Designing a minibinder against Anaplasma RimM

This site on the ribosome maturation factor RimM mixes greasy side chains, exposed backbone and clustered charges. A binder of 75 residues must cover the nonpolar patches while replacing the hydrogen bonds that polar groups give up with water. All structures and binding effects here come from computation, not measurement.

Target sequence: MNIDDTFILLGVIYAAHGVRGCVKIKTFTHDPSDIAAYGPLTDGSESLKVSVMSVIKNGCVIAKISGIDDRCSAEALKNKKLYVSSSCLPKLKNDEFYKDELIGLSVKLPDDTIFGIVTEVFNFGSGDIVEISTPQGKKEMFSFTSNIFPSIDMKTREMTIVPPEIVGVYK

Starting binder: DFFFSLVRSLLRFLRRALGYEPEEELSRSNIRGMIKTLEELERKGEEDIEIVQLIIETIKEHPELYRKRVKKPSQ

A model of the two together, with the target as the first chain:
Amino acid sequence: MNIDDTFILLGVIYAAHGVRGCVKIKTFTHDPSDIAAYGPLTDGSESLKVSVMSVIKNGCVIAKISGIDDRCSAEALKNKKLYVSSSCLPKLKNDEFYKDELIGLSVKLPDDTIFGIVTEVFNFGSGDIVEISTPQGKKEMFSFTSNIFPSIDMKTREMTIVPPEIVGVYK
Amino acid sequence: DFFFSLVRSLLRFLRRALGYEPEEELSRSNIRGMIKTLEELERKGEEDIEIVQLIIETIKEHPELYRKRVKKPSQ
């Protein structure tokens, strides 16, 4: 089995539970009961059908695994890592960007006049704010919205600003 | 001492990667689960080296999950 494919660790079986083949799993999900909700779980070689029976403390669950029906079989699974394929990851939405790719973008006015370069992105709790350094070295801040930044071209690493009329400390 | 210094470093990294908005998607759920696990180790004073190694390996295998994302909402 080649595990060079991209897999995301979601849990580890650490013990058998009871005599009917249930297991205890340490989960790495926000809600432990969702360990099987993101896609088919695999150990890197085969798919595992996992049903959460109960949530126990410390981010752990008791689970039933299809085809594991006695304690001996469950004990053989100790230390088995449980993964989901990275193909189950959601793609970036059209309105989402990586922060590190926005920093350094050229910013221009609609007439292609140079406005500045993105130096930072902040979020104080009500949305992302872009800091732009002008050619004069002044730093200006704008809400990262479609009204102010109607277009972004990541291939050319440029974006267009339509500045609102704003009076601030930097001006 | 070294172990919990490492746990705190991982917590700083994961919290920075998480961002400000709650998300139900796999990558953010996985980050939150890792944070909870590390916080529990720190709270209990437990040195579970295998768990921490698994977290480090996952981060190394999937660096794209730990890049900070921003949104540009439409009006």

Mutations are always in the binder. Each mutant is built on, and compared with, the incumbent, the best design so far.

1. Problem: Helical S27 has no steady contact, while L54 rests against target L9 and K81. Could S27D+L54F cost the binder some grip? Solution: Yes, the predicted grip loosens, and no reliable pose emerges. Either the added charge or the bulkier ring could be responsible.

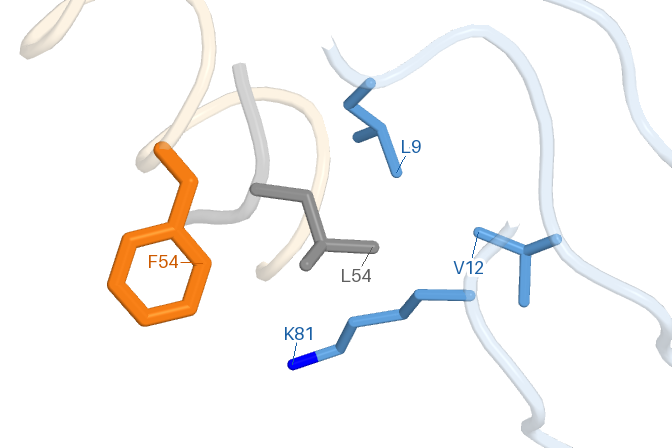
L54F overlaid on the incumbent's pose near target L9, V12 and K81, with the old side chain gray, the new one orange and target residues blue. These views use one predicted model apiece and draw its polar contacts as dashes; the text goes by what most predictions agree on, which may be fewer bonds.

2. Problem: Y20 lies against target N123 and hydrogen-bonds to its backbone; L54 touches target L9 and K81. What happens with Y20F+L54R? Solution: Predicted binding weakens, and the pose is uncertain. Arginine may be unwelcome beside a leucine and a lysine, though Y20 also loses its hydroxyl.

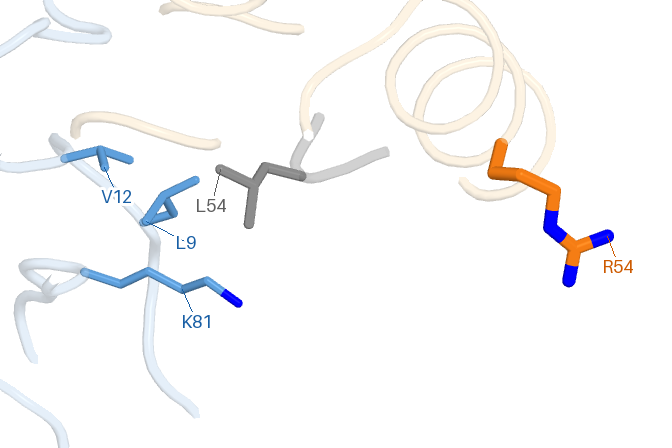
L54R overlaid on the incumbent's pose near target L9, V12 and K81.

3. Problem: E25 grazes target Y38 and P90. K72 nestles among target F144, T145, S146 and I152 and hydrogen-bonds to the D95 and F149 backbones. Does E25Y+K72Y reduce the hold? Solution: Yes, the modelled hold is reduced, with no dependable placement. A ring may fit poorly at 72, but neither mutation is isolated.

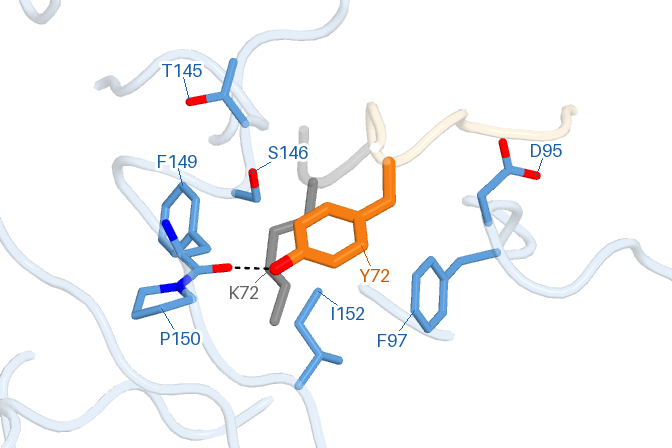
K72Y beside target D95, T145, S146, F149 and I152.

4. Problem: R67 leans on target Y98 and forms salt bridges with D100 and E101; K72 sits by target F144 and I152. Could R67L+K72S loosen the grip? Solution: Yes, the computed grip slackens and the docking is doubtful. Leucine cannot form salt bridges and serine offers little packing, so either may contribute.

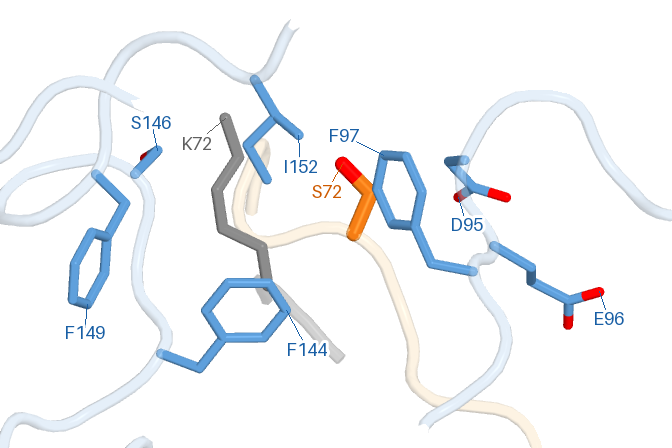
K72S beside target D95, F144, S146 and I152.

5. Problem: K71 touches target E96 and bonds through its backbone to D128. P73 touches target T145 and hydrogen-bonds to S146. How does binding respond to K71L+P73I? Solution: It is predicted to weaken, without a settled pose. Losing a positive charge near acidic residues, or proline's rigidity, might explain this.

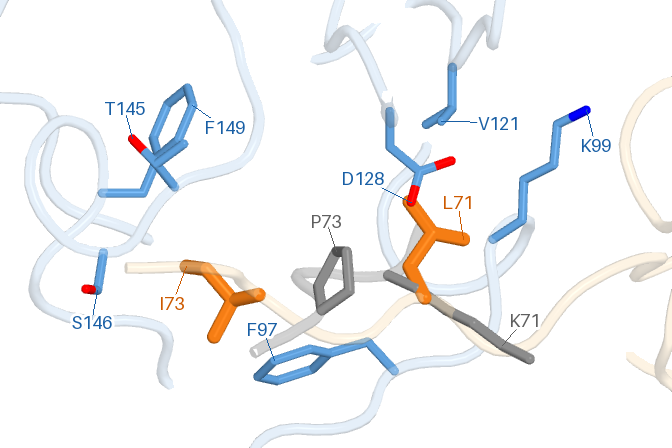
K71L+P73I beside target D128, T145 and S146.

6. Problem: R67 pairs with target D100 and E101 and rests on Y98. Does R67K alone reduce the hold? Solution: Yes, the expected hold drops, and no trustworthy pose is found. Charge is preserved, so arginine's reach and broad guanidinium group probably matter in engaging both carboxylates.

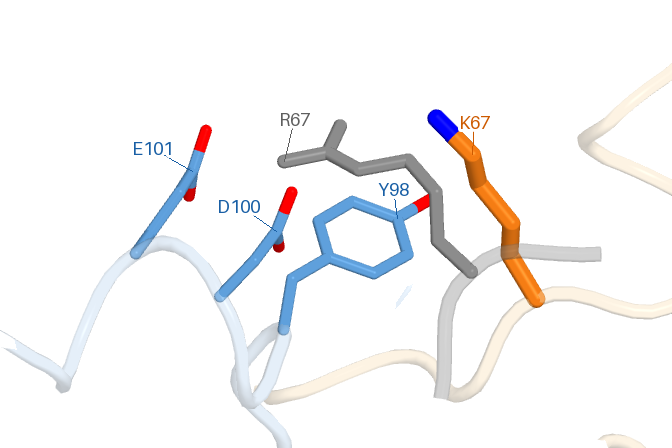
R67K overlaid on the incumbent's pose near target Y98, D100 and E101.

7. Problem: K72 lies among target F144, T145, S146 and I152, within bonding reach of the F149 backbone. Could K72F cost some grip? Solution: Yes, the predicted grip loosens, leaving the placement uncertain. This pocket seems to want a polar tip rather than an aromatic ring.

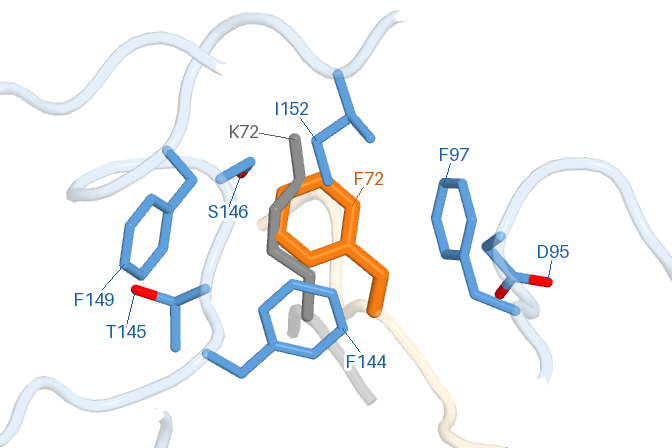
K72F beside target F144, S146, F149 and I152.

8. Problem: Loop residue E24 has no lasting contact, while K71 meets target E96 and D128. What follows from E24V+K71T? Solution: Modelled binding gets weaker, with no convincing pose. Threonine may be too short for this acidic neighborhood, although E24V could share the blame.

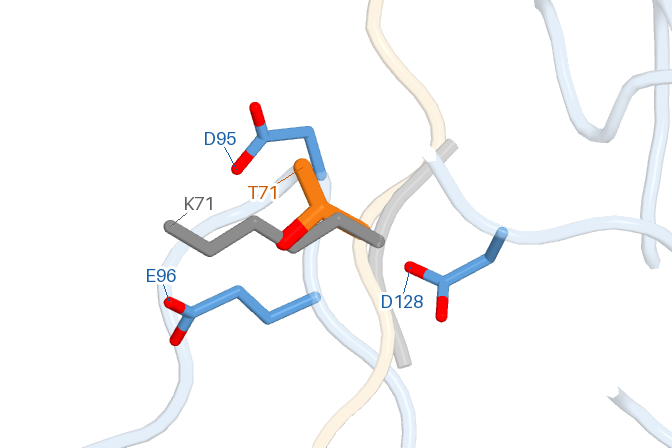
K71T beside target D95, E96 and D128.

9. Problem: S29 hydrogen-bonds to target Y38 and the H30 backbone; L54 covers target L9 and K81. Does S29P+L54N lessen the hold? Solution: Yes, the computed hold lessens and the pose is unreliable. Proline lacks both the hydroxyl and the backbone NH, while asparagine sacrifices nonpolar surface; either loss could matter.

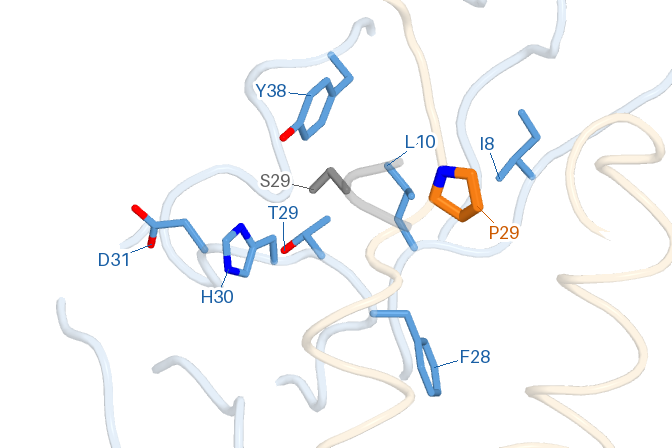
S29P overlaid on the incumbent's pose near target F28, H30 and Y38.

10. Problem: S29 bonds to target H30 and Y38. H62 lies along target T6, F7 and I8, bonding to the F7 backbone. Could S29D+H62N weaken the grip? Solution: Yes, the predicted grip weakens, with no clear docking. Aspartate may disturb serine's hydrogen bonds, but this pair cannot establish that.

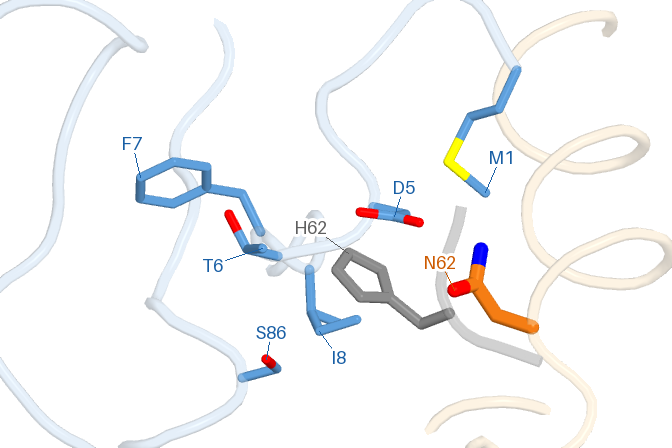
H62N beside target T6, F7 and I8.

11. Problem: K71, in the binder's short strand, touches target E96 and bonds through its backbone to D128. What happens with K71R? Solution: Predicted binding improves, and this mutant becomes the incumbent. R71 keeps both contacts and adds a salt bridge to target D95, plausibly thanks to its longer reach.

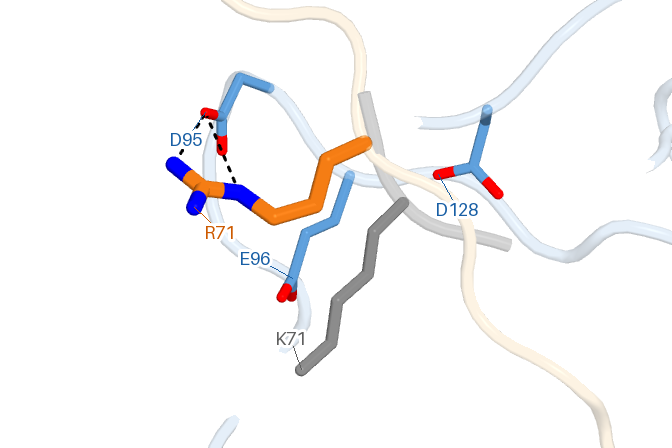
K71R beside target D95, E96 and D128.

12. Problem: In the third helix, L54 contacts target L9 and K81, and I55 contacts target F28. Does L54F+I55V reduce the hold? Solution: Yes, the modelled hold is reduced. F54 settles against target V12 and F28 instead, while V55 only skims F28. The original aliphatic pair probably fits this patch better.

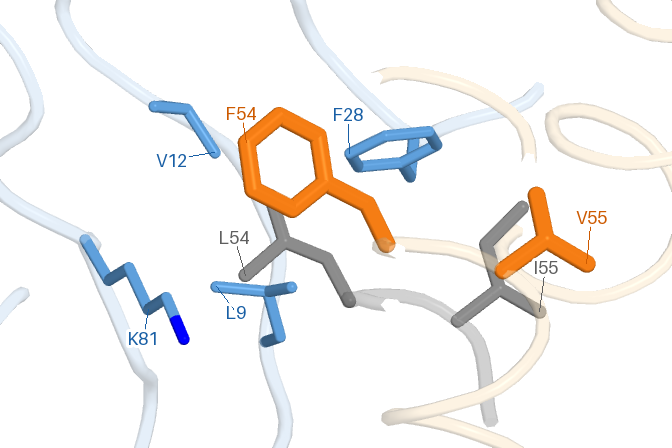
L54F+I55V beside target L9, V12, F28 and K81.

13. Problem: S27 brushes target L89, while K68 rests on target K99 and pairs with its backbone. Could S27L+K68I cost some grip? Solution: No, the predicted grip tightens greatly, and both mutations join the incumbent. L27 merely grazes target P90, I68 keeps the K99 contacts, and binder E57 gains a salt bridge to target K81. Removing a positive charge beside K99 may help, but neither mutation can claim the gain alone.

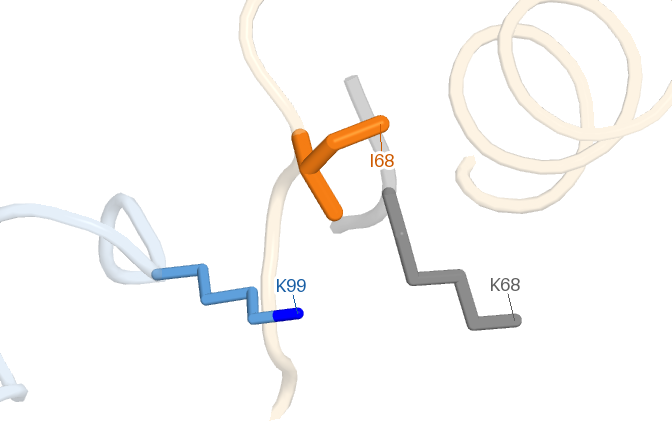
K68I beside target K99.

14. Problem: Y20 now hydrogen-bonds to target D128, and H62 touches target T6 and bonds to the F7 backbone. What does Y20S+H62N do to binding? Solution: It improves in the prediction, and both mutations carry forward. N62 preserves histidine's contacts, S20 just brushes target E96, and binder E24 stops resting on target P90. These contacts do not explain the gain.

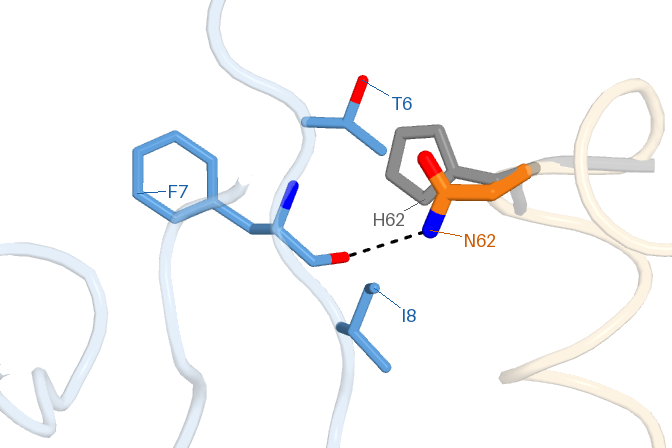
H62N beside target T6, F7 and I8.

15. Problem: V52 makes no steady contact; K72 occupies the pocket by target F144 and I152. Does V52A+K72R reduce the hold? Solution: No, the computed hold is about the same, so the incumbent stays. A52 likewise stays clear of the target. R72 adds a salt bridge to target D95 and a hydrogen bond to the P150 backbone, perhaps offset by the cost of stripping away water.

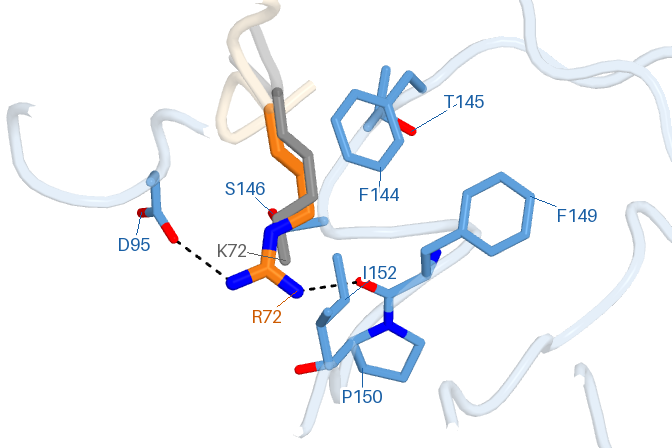
K72R beside target D95, F144, F149, P150 and I152.

16. Problem: E24 lightly touches target C88, and K72 reaches the target F149 backbone. Could E24Q+K72N loosen the grip? Solution: No, the predicted grip stays much as before, and neither mutation is kept. Q24 hydrogen-bonds to the target C88 backbone, while N72 remains in the pocket and bonds to the target T145 backbone instead. A positive charge at 72 thus seems dispensable here.

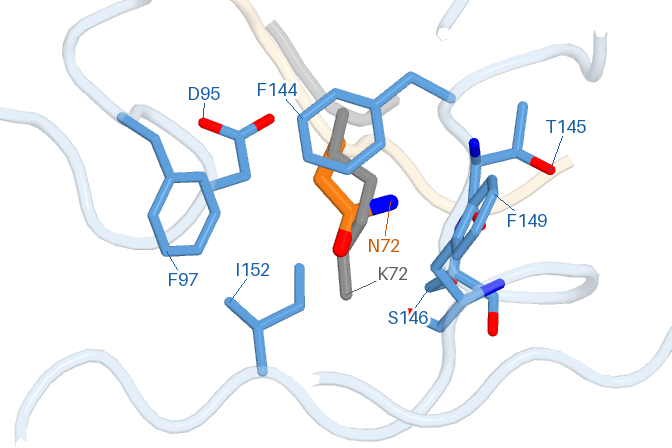
K72N beside target F144, T145, F149 and I152.

17. Problem: G33 skims target F28, T29 and H30, while R67 bridges target D100 and E101. What happens with G33L+R67K? Solution: Predicted binding gets far weaker, and no credible pose remains. R67K already hurt on its own in an earlier incumbent, and leucine may also crowd a gap that suits glycine.

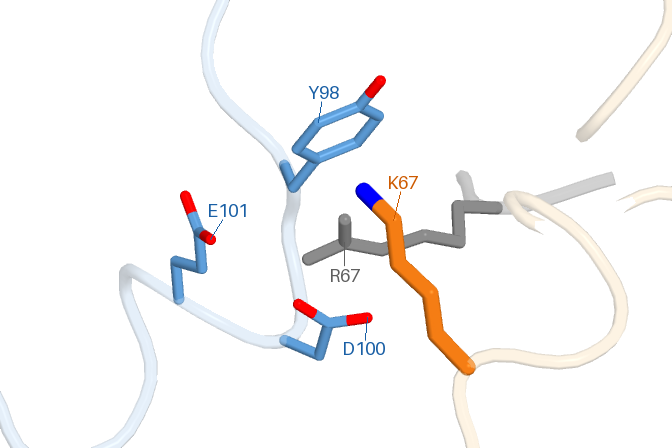
R67K overlaid on the incumbent's pose near target Y98, D100 and E101.

18. Problem: E23 rests on target K93. R71 pairs with target D95 and bonds to D128, but lies near positively charged K93. Does E23W+R71H reduce the hold? Solution: No, the expected hold is essentially unaffected, and the incumbent stands. W23 makes no steady contact, and H71 keeps only its backbone bond to D128. Relief of repulsion may balance the lost salt bridge.

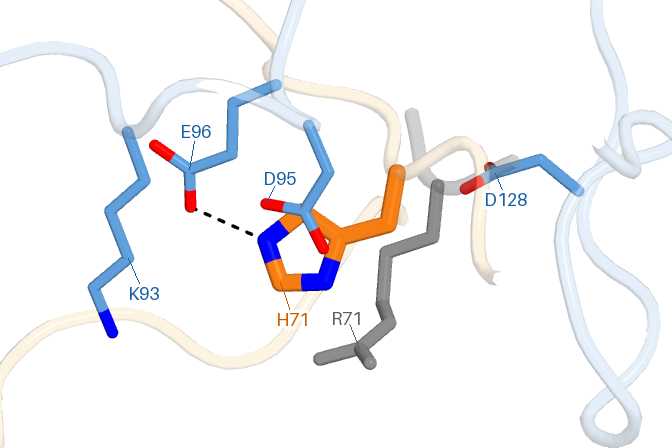
R71H beside target K93, D95, E96 and D128.

The best design overall is mutant 14, carrying Y20S+S27L+H62N+K68I+K71R. It is predicted to bind far better than the start, with a confidently modelled interface.

Final binder: DFFFSLVRSLLRFLRRALGSEPEEELLRSNIRGMIKTLEELERKGEEDIEIVQLIIETIKENPELYRIRVRKPSQ

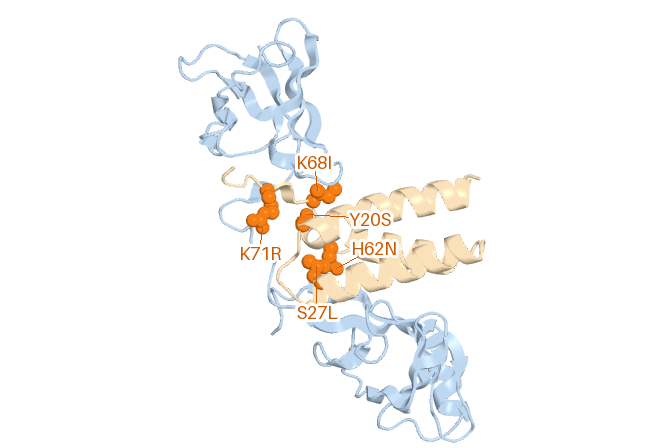
The whole final complex, with the target pale blue, the binder pale orange and side chains that differ from the start as orange spheres.

The predictions favor a binder whose residues 68 to 73 make backbone hydrogen bonds with target K99, F97, D95 and S146. Along this stretch, they favor arginine at 67 for target D100 and E101, where even lysine falls short. Arginine also beats lysine at 71, though histidine is tolerated alongside E23W. Position 72 appears to need a polar, nonaromatic side chain able to reach target backbone: lysine, or arginine or asparagine in the pairs tried.

On the helices, the modelled interface rests on aliphatic L26, I51, L54 and I55 against target L9, L10, F28 and their neighbors, with S29 and N30 supplying hydrogen bonds. The predictions favor keeping S27L+K68I and Y20S+H62N as pairs. They argue against rings at 72 and, less firmly because those mutations came in pairs, against replacing S29, L54 or P73, enlarging G33, or putting leucine or threonine at 71.